# A minibinder interface on a glycosyltransferase

The target is a glycosyltransferase, a type of enzyme that transfers sugars to acceptor molecules. Its site comprises loop residues Glu16, Lys17, Thr47, Asp48 and Met49 and helical residues Glu20, Glu52, Leu53, Glu55, His56, Arg59 and Arg60.

Target sequence: MAEKELSMVISAFNEEKNVENLFKKLINALNKLGINWEIVFINNHSTDMTGELAEHISRRDKRIHLIQRYNRENKDLGSSLREGFKNCTGKYIIIMDADLSHDPEEIKDIFIHRHDADIIIGSRFTKGGKSDMPVTRVIISKTYNFLVNLILDAKVNDITTGFKLYKRNVIDSLKLVNNGFGIHVEILLKAVHKGYTTKEIPIYYRTRTEGKSKLSYARQFKRYAEPVLEMIKIKLGLSED

Starting binder sequence: DDEEDAAFEREFEQLDDDEDKRALAQRMIRRAKRRLARGEPNPEQIRKDLRSLQRIDRQGNYESLRRFLNLLRLRREDQ

Modelled complex:
């Protein structure tokens, strides 16, 4: 394949209501950049029409590369993203959610800063950033970010967001092992540990879903703690980076 | 067969009862099986469609049935 300037990496599970609109908005936003781009779209064990809709779209546009994940041992987000990274040819990689919680028009805002640091973070919590999340989720997220910055000196207001731009060589230089949502934290913390630079750009996170059980919060806490614990071990010389 | 696909779509738009939608999905399954038995062209696509319809029927997911019918329409418009 010819080398691309930008690879979008998007993992989806049961997004049949969004996938057509997602691709329409993505292609429009990416074409406005005036660059050679690709989309690596991972259908991650969907049980609805997500895979079939994505297949139709990818057959009509050679810039869209579909990965159909149905027989993978691990079904979690991190494993799907790691498979997606192996299929990227772009100089830069942007990860984005499939549910349109981030407006594809904001891709430009991140992309134009691609030369300012090794990692450009679409941040909910930097000055000018916005979030539709419930106040309790915002507080939990901000508390987590504060504690991680205290322990690991990451100097990033929004560590957990998935909406980030990376130089591809950053991703290629890391040994990534997280299978879940903690992958976003793992990438950032390991990259900062290796001396890569970061810059936050304000974005607007949109969501229509509220409320989660206490069990959901406990599972999310465990998942986000794993990469922090791994990084602490690496800094103490108890594990290899 | 394009006329039959379009007729299914028109029928679905008139249905508001899940039992009737299930019956429509089952008729589409039987048609896909007959098309395979007759050796019609593009058997791999027919098999994929059959698997999708069988999944929709097992789940009772009529939003997925609507999406499937839309996909069939998009394919017709591409030709």
């Amino acid at each position: 394949m010819a080398e691309k300037e930008l690879s979008m990496v998007i993992s989806a599970f049961n997004e049949e209501k969004n996938v057509e609109n997602l691709f329409k908005k993505l292609i429009n936003a990416l074409n406005k950049l005036g660059i050679n781009w690709e989309i690596v779209f991972i259908n991650n064990h969907s049980t609805d029409m997500t895979g079939e809709l994505a297949e139709h779209i990818s057959r009509r546009d050679k810039r869209i590369h579909l990965i159909q994940r149905y027989n993978r041992e691990n079904k979690d987000l991190g494993s799907s993203l790691r498979e997606g990274f192996k299929n990227c040819t772009g100089k830069y990689i942007i990860i984005m959610d499939a549910d349109l919680s981030h407006d594809p028009e904001e891709i430009k805002d991140i992309f134009i800063h691609r030369h300012d640091a090794d990692i450009i973070i679409g941040s909910r919590f930097t000055k000018g950033g916005k979030s539709d999340m419930p106040v309790t989720r915002v507080i939990i997220s901000k508390t987590y970010n504060f504690l991680v910055n205290l322990i690991l000196d990451a100097k990033v207001n929004d560590i957990t967001t998935g909406f980030k731009l990376y130089k591809r060589n950053v991703i290629d230089s890391l040994k990534l092992v997280n299978n879940g949502f903690g992958i976003h934290v793992e990438i950032l913390l390991k990259a900062v540990h290796k001396g890569y630079t970061t810059k936050e750009i304000p974005i607007y996170y949109r969501t229509r879903t509220e409320g989660k059980s206490k069990l959901s919060y406990a599972r999310q806490f465990k998942r986000y703690a794993e990469p922090v614990l791994e990084m602490i071990k690496i800094k103490l010389g108890l594990s290899e980076d | 067969d394009d006329e039959e696909d379009a007729a299914f779509e028109r029928e679905f738009e008139q249905l508001d009862d899940d039992e009737d939608k299930r019956a429509l999905a089952q008729r589409m399954i039987r048609r896909a099986k007959r098309r395979l038995a007759r050796g019609e062209p593009n058997p791999e696509q027919i098999r994929k469609d059959l698997r999708s319809l069988q999944r929709i029927d097992r789940q009772g997911n009529y939003e997925s049935l609507r999406r499937f019918l839309n996909l069939l329409r998009l394919r017709r418009e591409d030709q």

The 79-residue binder faces this site with helices 3 and 4. Each round substitutes binder residues in the parent sequence, the best design up to that point. All structures are computational predictions, and outcomes are scored at the modelled interface rather than measured.

## The end of helix 4 and its partner positions

Round 1 combines Arg55Ala and Asp78Phe and is far inferior by the score. In the parent sequence, Arg55 on helix 3 hydrogen-bonds to the backbone of target Thr47 and Asp48 and forms a salt bridge with target Glu52. Asp78, at the end of helix 4, pairs with target Arg60. Neither replacement can form a salt bridge, and the variant cannot be reliably placed on the target.

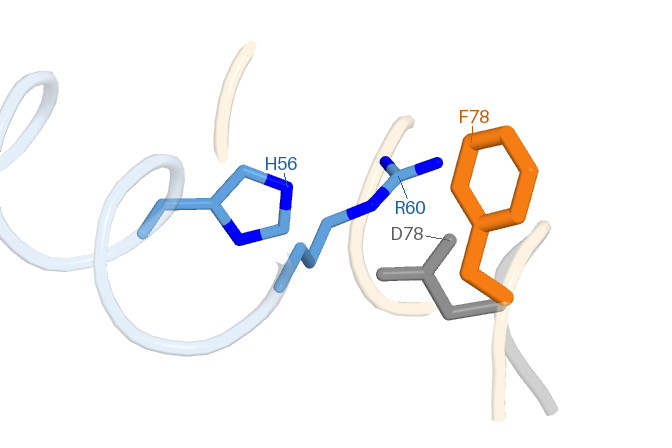
Asp78Phe near target His56 and Arg60, overlaid on the parent pose, with the old side chain gray, the new one orange and target residues blue. Only one of the repeated predictions is pictured each time, with dashes for its possible hydrogen bonds; the text goes by what most predictions agree on, which may be fewer bonds.

In round 2, Asn61Lys with Asp78Gln is predicted to bind much worse. Asn61, in the loop between the helices, only grazes target Glu16 and Asp48. Lysine might seem to suit these acids, while glutamine gives up the charge facing target Arg60. No dependable pose emerges to distinguish their effects.

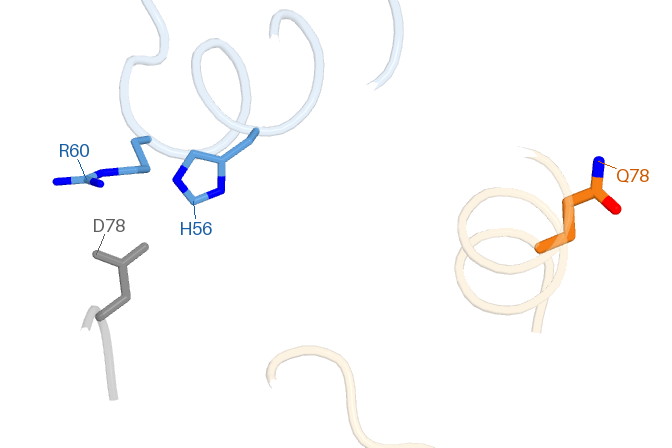
Asp78Gln near target His56 and Arg60, overlaid on the parent pose.

## Helices 3 and 4 across the site

Round 3 introduces Glu63Lys, Ser64Val and Arg67Ala on helix 4, which are predicted to diminish binding greatly. Glu63 originally lies against target Lys17, and Ser64 hydrogen-bonds to target Glu16. Arg67 covers target Glu16, Met49 and Leu53 and pairs with target Glu20. The new pose is uncertain, but charge repulsion, a missing hydroxyl and lost bulk could each contribute.

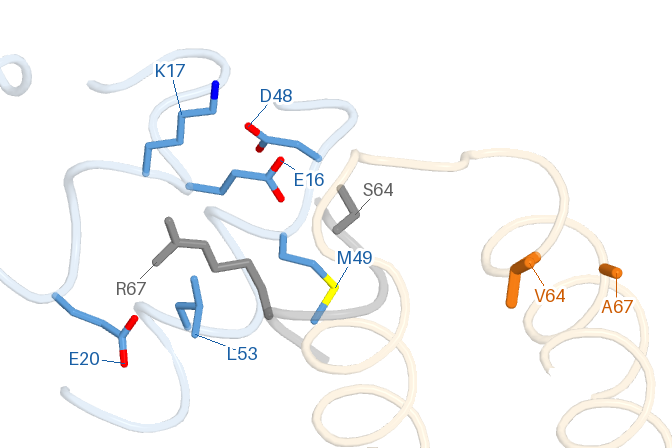
Arg67Ala and Ser64Val near target Glu16, Lys17, Glu20, Asp48, Met49 and Leu53, overlaid on the parent pose.

Leu71Tyr and Asp78Asn, in round 4, give a markedly inferior score. Leu71 on helix 4 rests against target Glu52 and His56, where tyrosine may be too bulky, and asparagine removes the charge facing target Arg60. Without a trustworthy pose, the cause remains open.

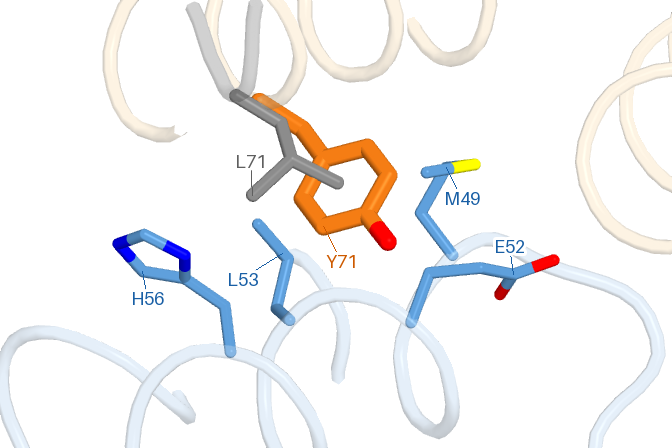
Leu71Tyr with target Met49, Glu52, Leu53 and His56.

Round 5 tests Gln45Trp, Gln59Ser and Ser64Asn, and the variant is predicted to bind far worse. On helix 3, Gln45 skims target Arg59 and Gln59 hydrogen-bonds to the backbone of target Thr47. Serine shortens the reach at 59, while asparagine changes the geometry of the group facing target Glu16. The binder's placement is too uncertain to show new contacts.

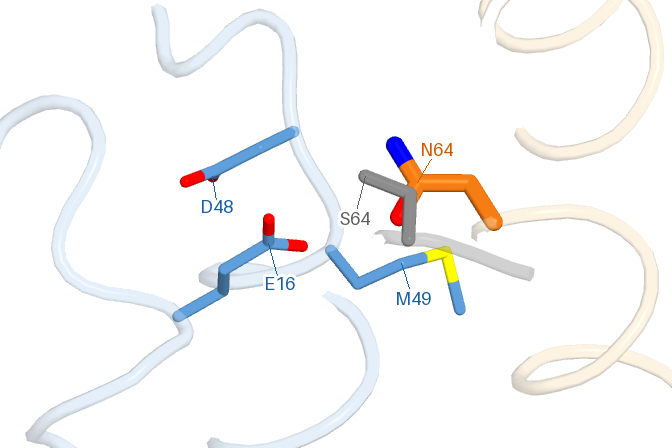
Ser64Asn with target Glu16, Asp48 and Met49.

For round 6, Gln45Asp, Ser52Arg and Glu63Lys are predicted to diminish binding sharply. Ser52 on helix 3 hydrogen-bonds to target Glu52. Arginine would complement that acid, as Asp45 would target Arg59, but it may not fit, and Lys63 may repel target Lys17. These remain conjectures because no credible pose is obtained.

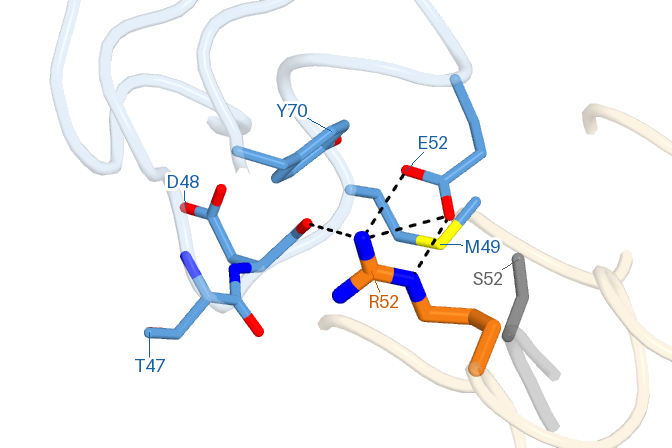
Ser52Arg with target Thr47, Asp48, Met49, Glu52 and Tyr70.

## The Thr47–Met49 loop and the adjoining surface

Round 7 pairs Arg55Leu with Ile56Met on helix 3 and is far inferior by the score. Leu55 still touches target Thr47 but lacks arginine's backbone hydrogen bonds and salt bridge. Met56 meets target Met49 more fully than isoleucine does. Elsewhere, binder Gln59, Glu63 and Arg67 lose contact with target Thr47, Lys17 and Leu53, respectively. Added nonpolar contact apparently cannot replace the polar network.

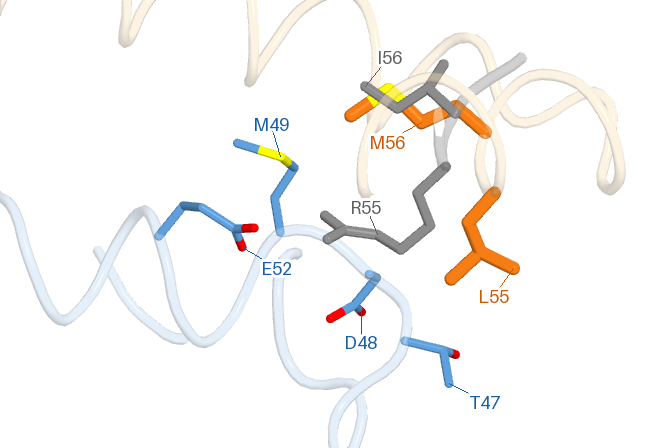
Arg55Leu and Ile56Met with target Thr47, Asp48, Met49 and Glu52.

In round 8, Gln59Leu and Arg67His are predicted to boost binding. Leu59 gives up the hydrogen bond to target Thr47 and only brushes that residue. His67 loses target Leu53 and the salt bridge to target Glu20, but lies against target Glu16, Lys17 and Met49. Binder Ser52 also gains contact with target Met49. A compact ring may fit this surface better, although neither substitution is isolated. Both enter the parent sequence.

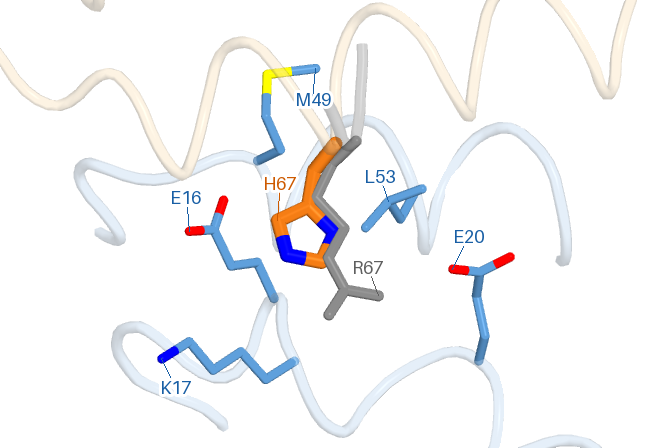
Arg67His with target Glu16, Lys17, Glu20, Met49 and Leu53.

## The face of helix 4 and neighboring helix 3 positions

Round 9, Glu63Asp with Asp78Glu, leaves the score essentially unchanged. Asp63 turns a contact with target Lys17 into a salt bridge. Glu78 keeps the pairing with target Arg60 but loses the hydrogen bond that Asp78 now makes to target His56. These changes may offset each other, or both may matter little. The parent sequence is retained.

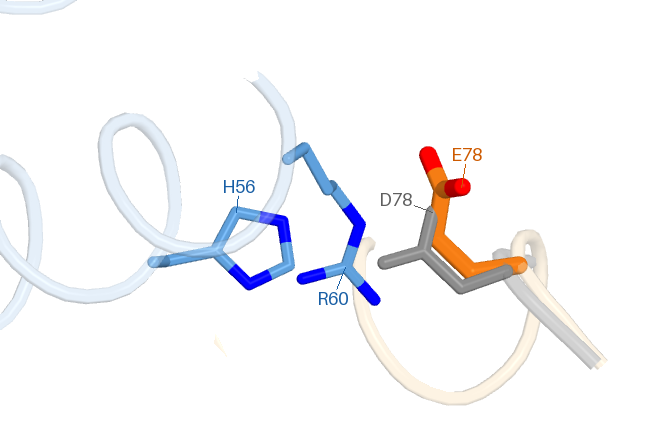
Asp78Glu with target His56 and Arg60.

With Glu63Asn, His67Ala and Leu71Tyr, the round 10 variant is predicted to bind worse. Asn63 stays against target Lys17, without a complementary charge. Ala67 keeps target Glu16 and Met49 but no longer reaches target Lys17. Tyr71 adds target Met49 to leucine's contacts with target Glu52, Leu53 and His56. A larger ring at 71 does not appear to compensate for the other changes.

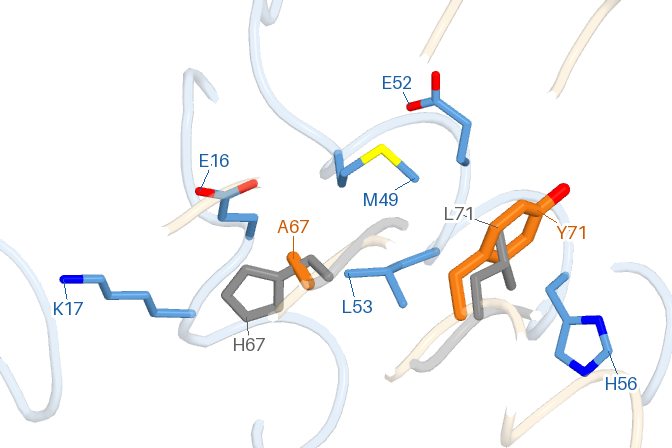
Leu71Tyr and His67Ala with target Glu16, Lys17, Met49, Glu52, Leu53 and His56.

Round 11 brings Ser52Ala, His67Tyr and Asp78Ala, and the result is superior by the score. Tyr67 keeps histidine's contacts and extends to target Leu53. Ala52 stays against target Met49 while losing the hydrogen bond to target Glu52. Ala78 gives up both the hydrogen bond to target His56 and the salt bridge to target Arg60. Broader aromatic coverage plausibly explains the gain, though the three substitutions are not separated. The charge at 78 is dispensable here, which cautions against blaming its loss for rounds 1, 2 and 4. This variant becomes the parent sequence.

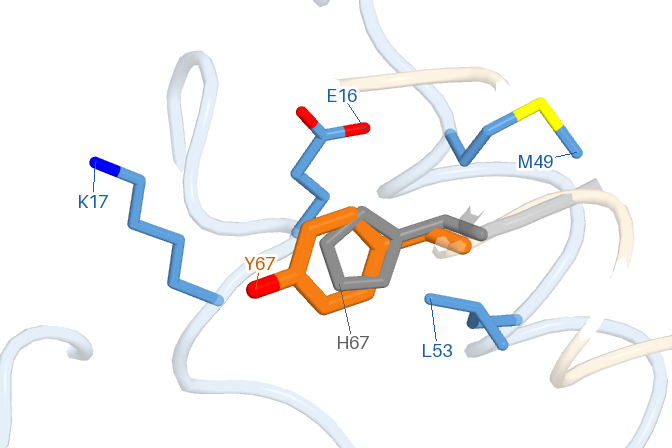
His67Tyr with target Glu16, Lys17, Met49 and Leu53.

## The Thr47 backbone and the Glu20–His56 surface

Arg55Ser, Glu63Lys and Arg75Leu, in round 12, are predicted to diminish binding severely. Glu63 and Arg75 on helix 4 make only marginal contact with target Glu16 and His56, respectively. Serine is too short to reproduce the Arg55 network, making it the likeliest cause, although no reliable pose is available to confirm this.

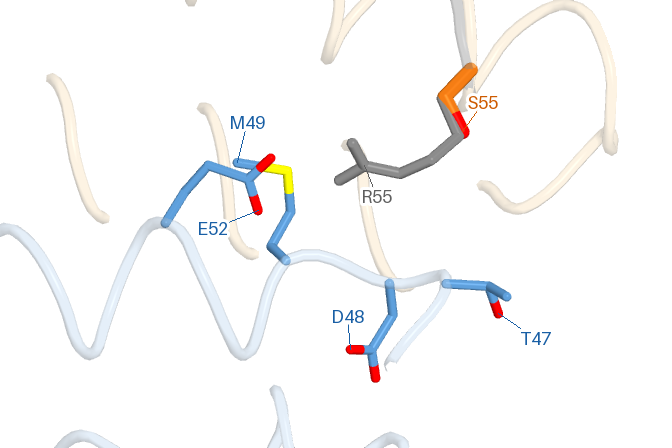
Arg55Ser near target Thr47, Asp48, Met49 and Glu52, overlaid on the parent pose.

Round 13 combines Arg55His and Leu74Ala and is predicted to bind much worse. His55 keeps a backbone hydrogen bond to target Thr47, but loses the one to target Asp48 and the salt bridge to target Glu52. On helix 4, Ala74 retains target His56 but not target Glu20, and binder Tyr67 loses target Leu53. Both replacements seem to lack the necessary reach.

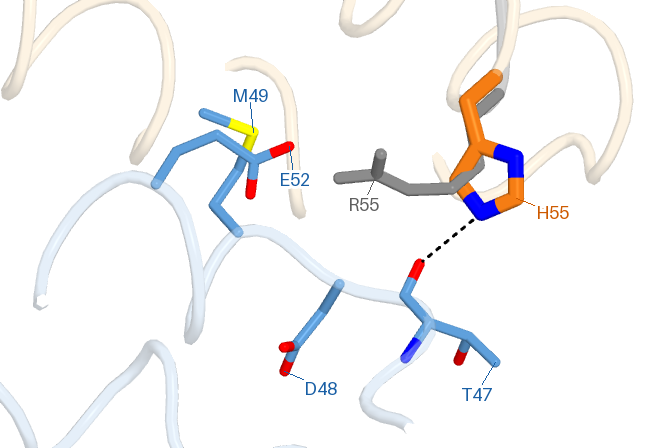
Arg55His with target Thr47, Asp48, Met49 and Glu52.

In round 14, Leu59Ser, Phe68Ile and Asn70Lys prove far inferior by the score. Leu59 by now sits against target Thr47, whereas serine makes no consistent contact. On helix 4, Ile68 still meets target Met49, and Lys70 converts a glancing contact with target Glu20 into a salt bridge. Binder Ala52 and Ile56 gain contact with target Glu52 and Met49, respectively, but Arg55 loses its hydrogen bond to target Thr47. A looser hold on this loop may outweigh the gains.

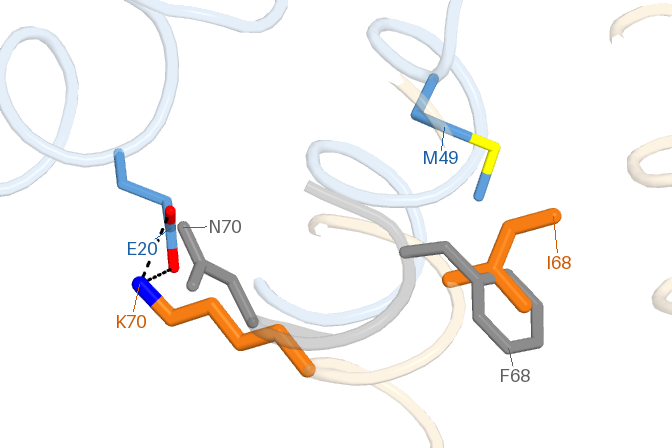
Phe68Ile and Asn70Lys with target Glu20 and Met49.

Round 15 introduces Leu71Phe and Leu74Phe, which are predicted to diminish binding substantially. Phe71 trades target Leu53 for target Met49, while Phe74 adds target Leu53 to its contacts. Binder Ala52 loses target Met49, and Tyr67 loses target Leu53. The two rings may crowd the interface and displace their neighbors.

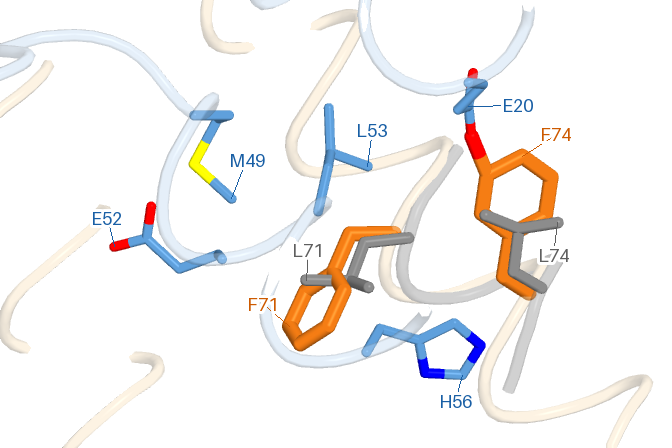
Leu71Phe and Leu74Phe with target Glu20, Met49, Glu52, Leu53 and His56.

## The interface as a whole

The best design is that of round 11, carrying Ser52Ala, Gln59Leu, Arg67Tyr and Asp78Ala relative to the start. It is predicted to bind better than the starting binder, and its interface is modelled with confidence.

Final binder sequence: DDEEDAAFEREFEQLDDDEDKRALAQRMIRRAKRRLARGEPNPEQIRKDLRALQRIDRLGNYESLRYFLNLLRLRREAQ

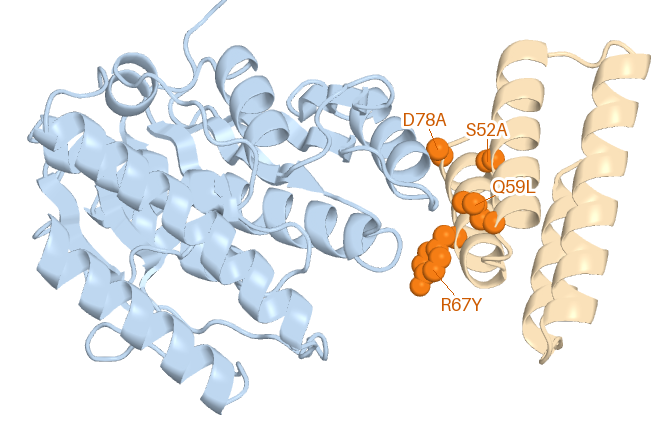
The final complex, with the target pale blue, the binder pale orange and side chains that differ from the start shown as orange spheres.

The predictions favor arginine at binder position 55, where one long, charged side chain engages the backbone of target Thr47 and Asp48 and the carboxylate of target Glu52. Every variant replacing it fares far worse, though each carries other substitutions. Nearby, they favor a small Ala52 against target Met49 and a nonpolar Leu59 against target Thr47. Binder Lys48, never varied, pairs with target Glu55 but lies near the like charge of target Arg59.

On helix 4, the favored arrangement has Tyr67 spanning target Glu16, Lys17, Met49 and Leu53, Ser64 hydrogen-bonding to target Glu16, and Phe68 against target Met49. Leucines at 71 and 74 flank target His56, and position 78 needs no charge.

Within the limits of these combined substitutions, the predictions argue against replacing Arg55, alanine at 67 or 74, aromatic rings at 71 and 74, serine at 59 and lysine at 63. They favor close fit around target Met49 and an intact Arg55 network over additional salt bridges at the edge of the site.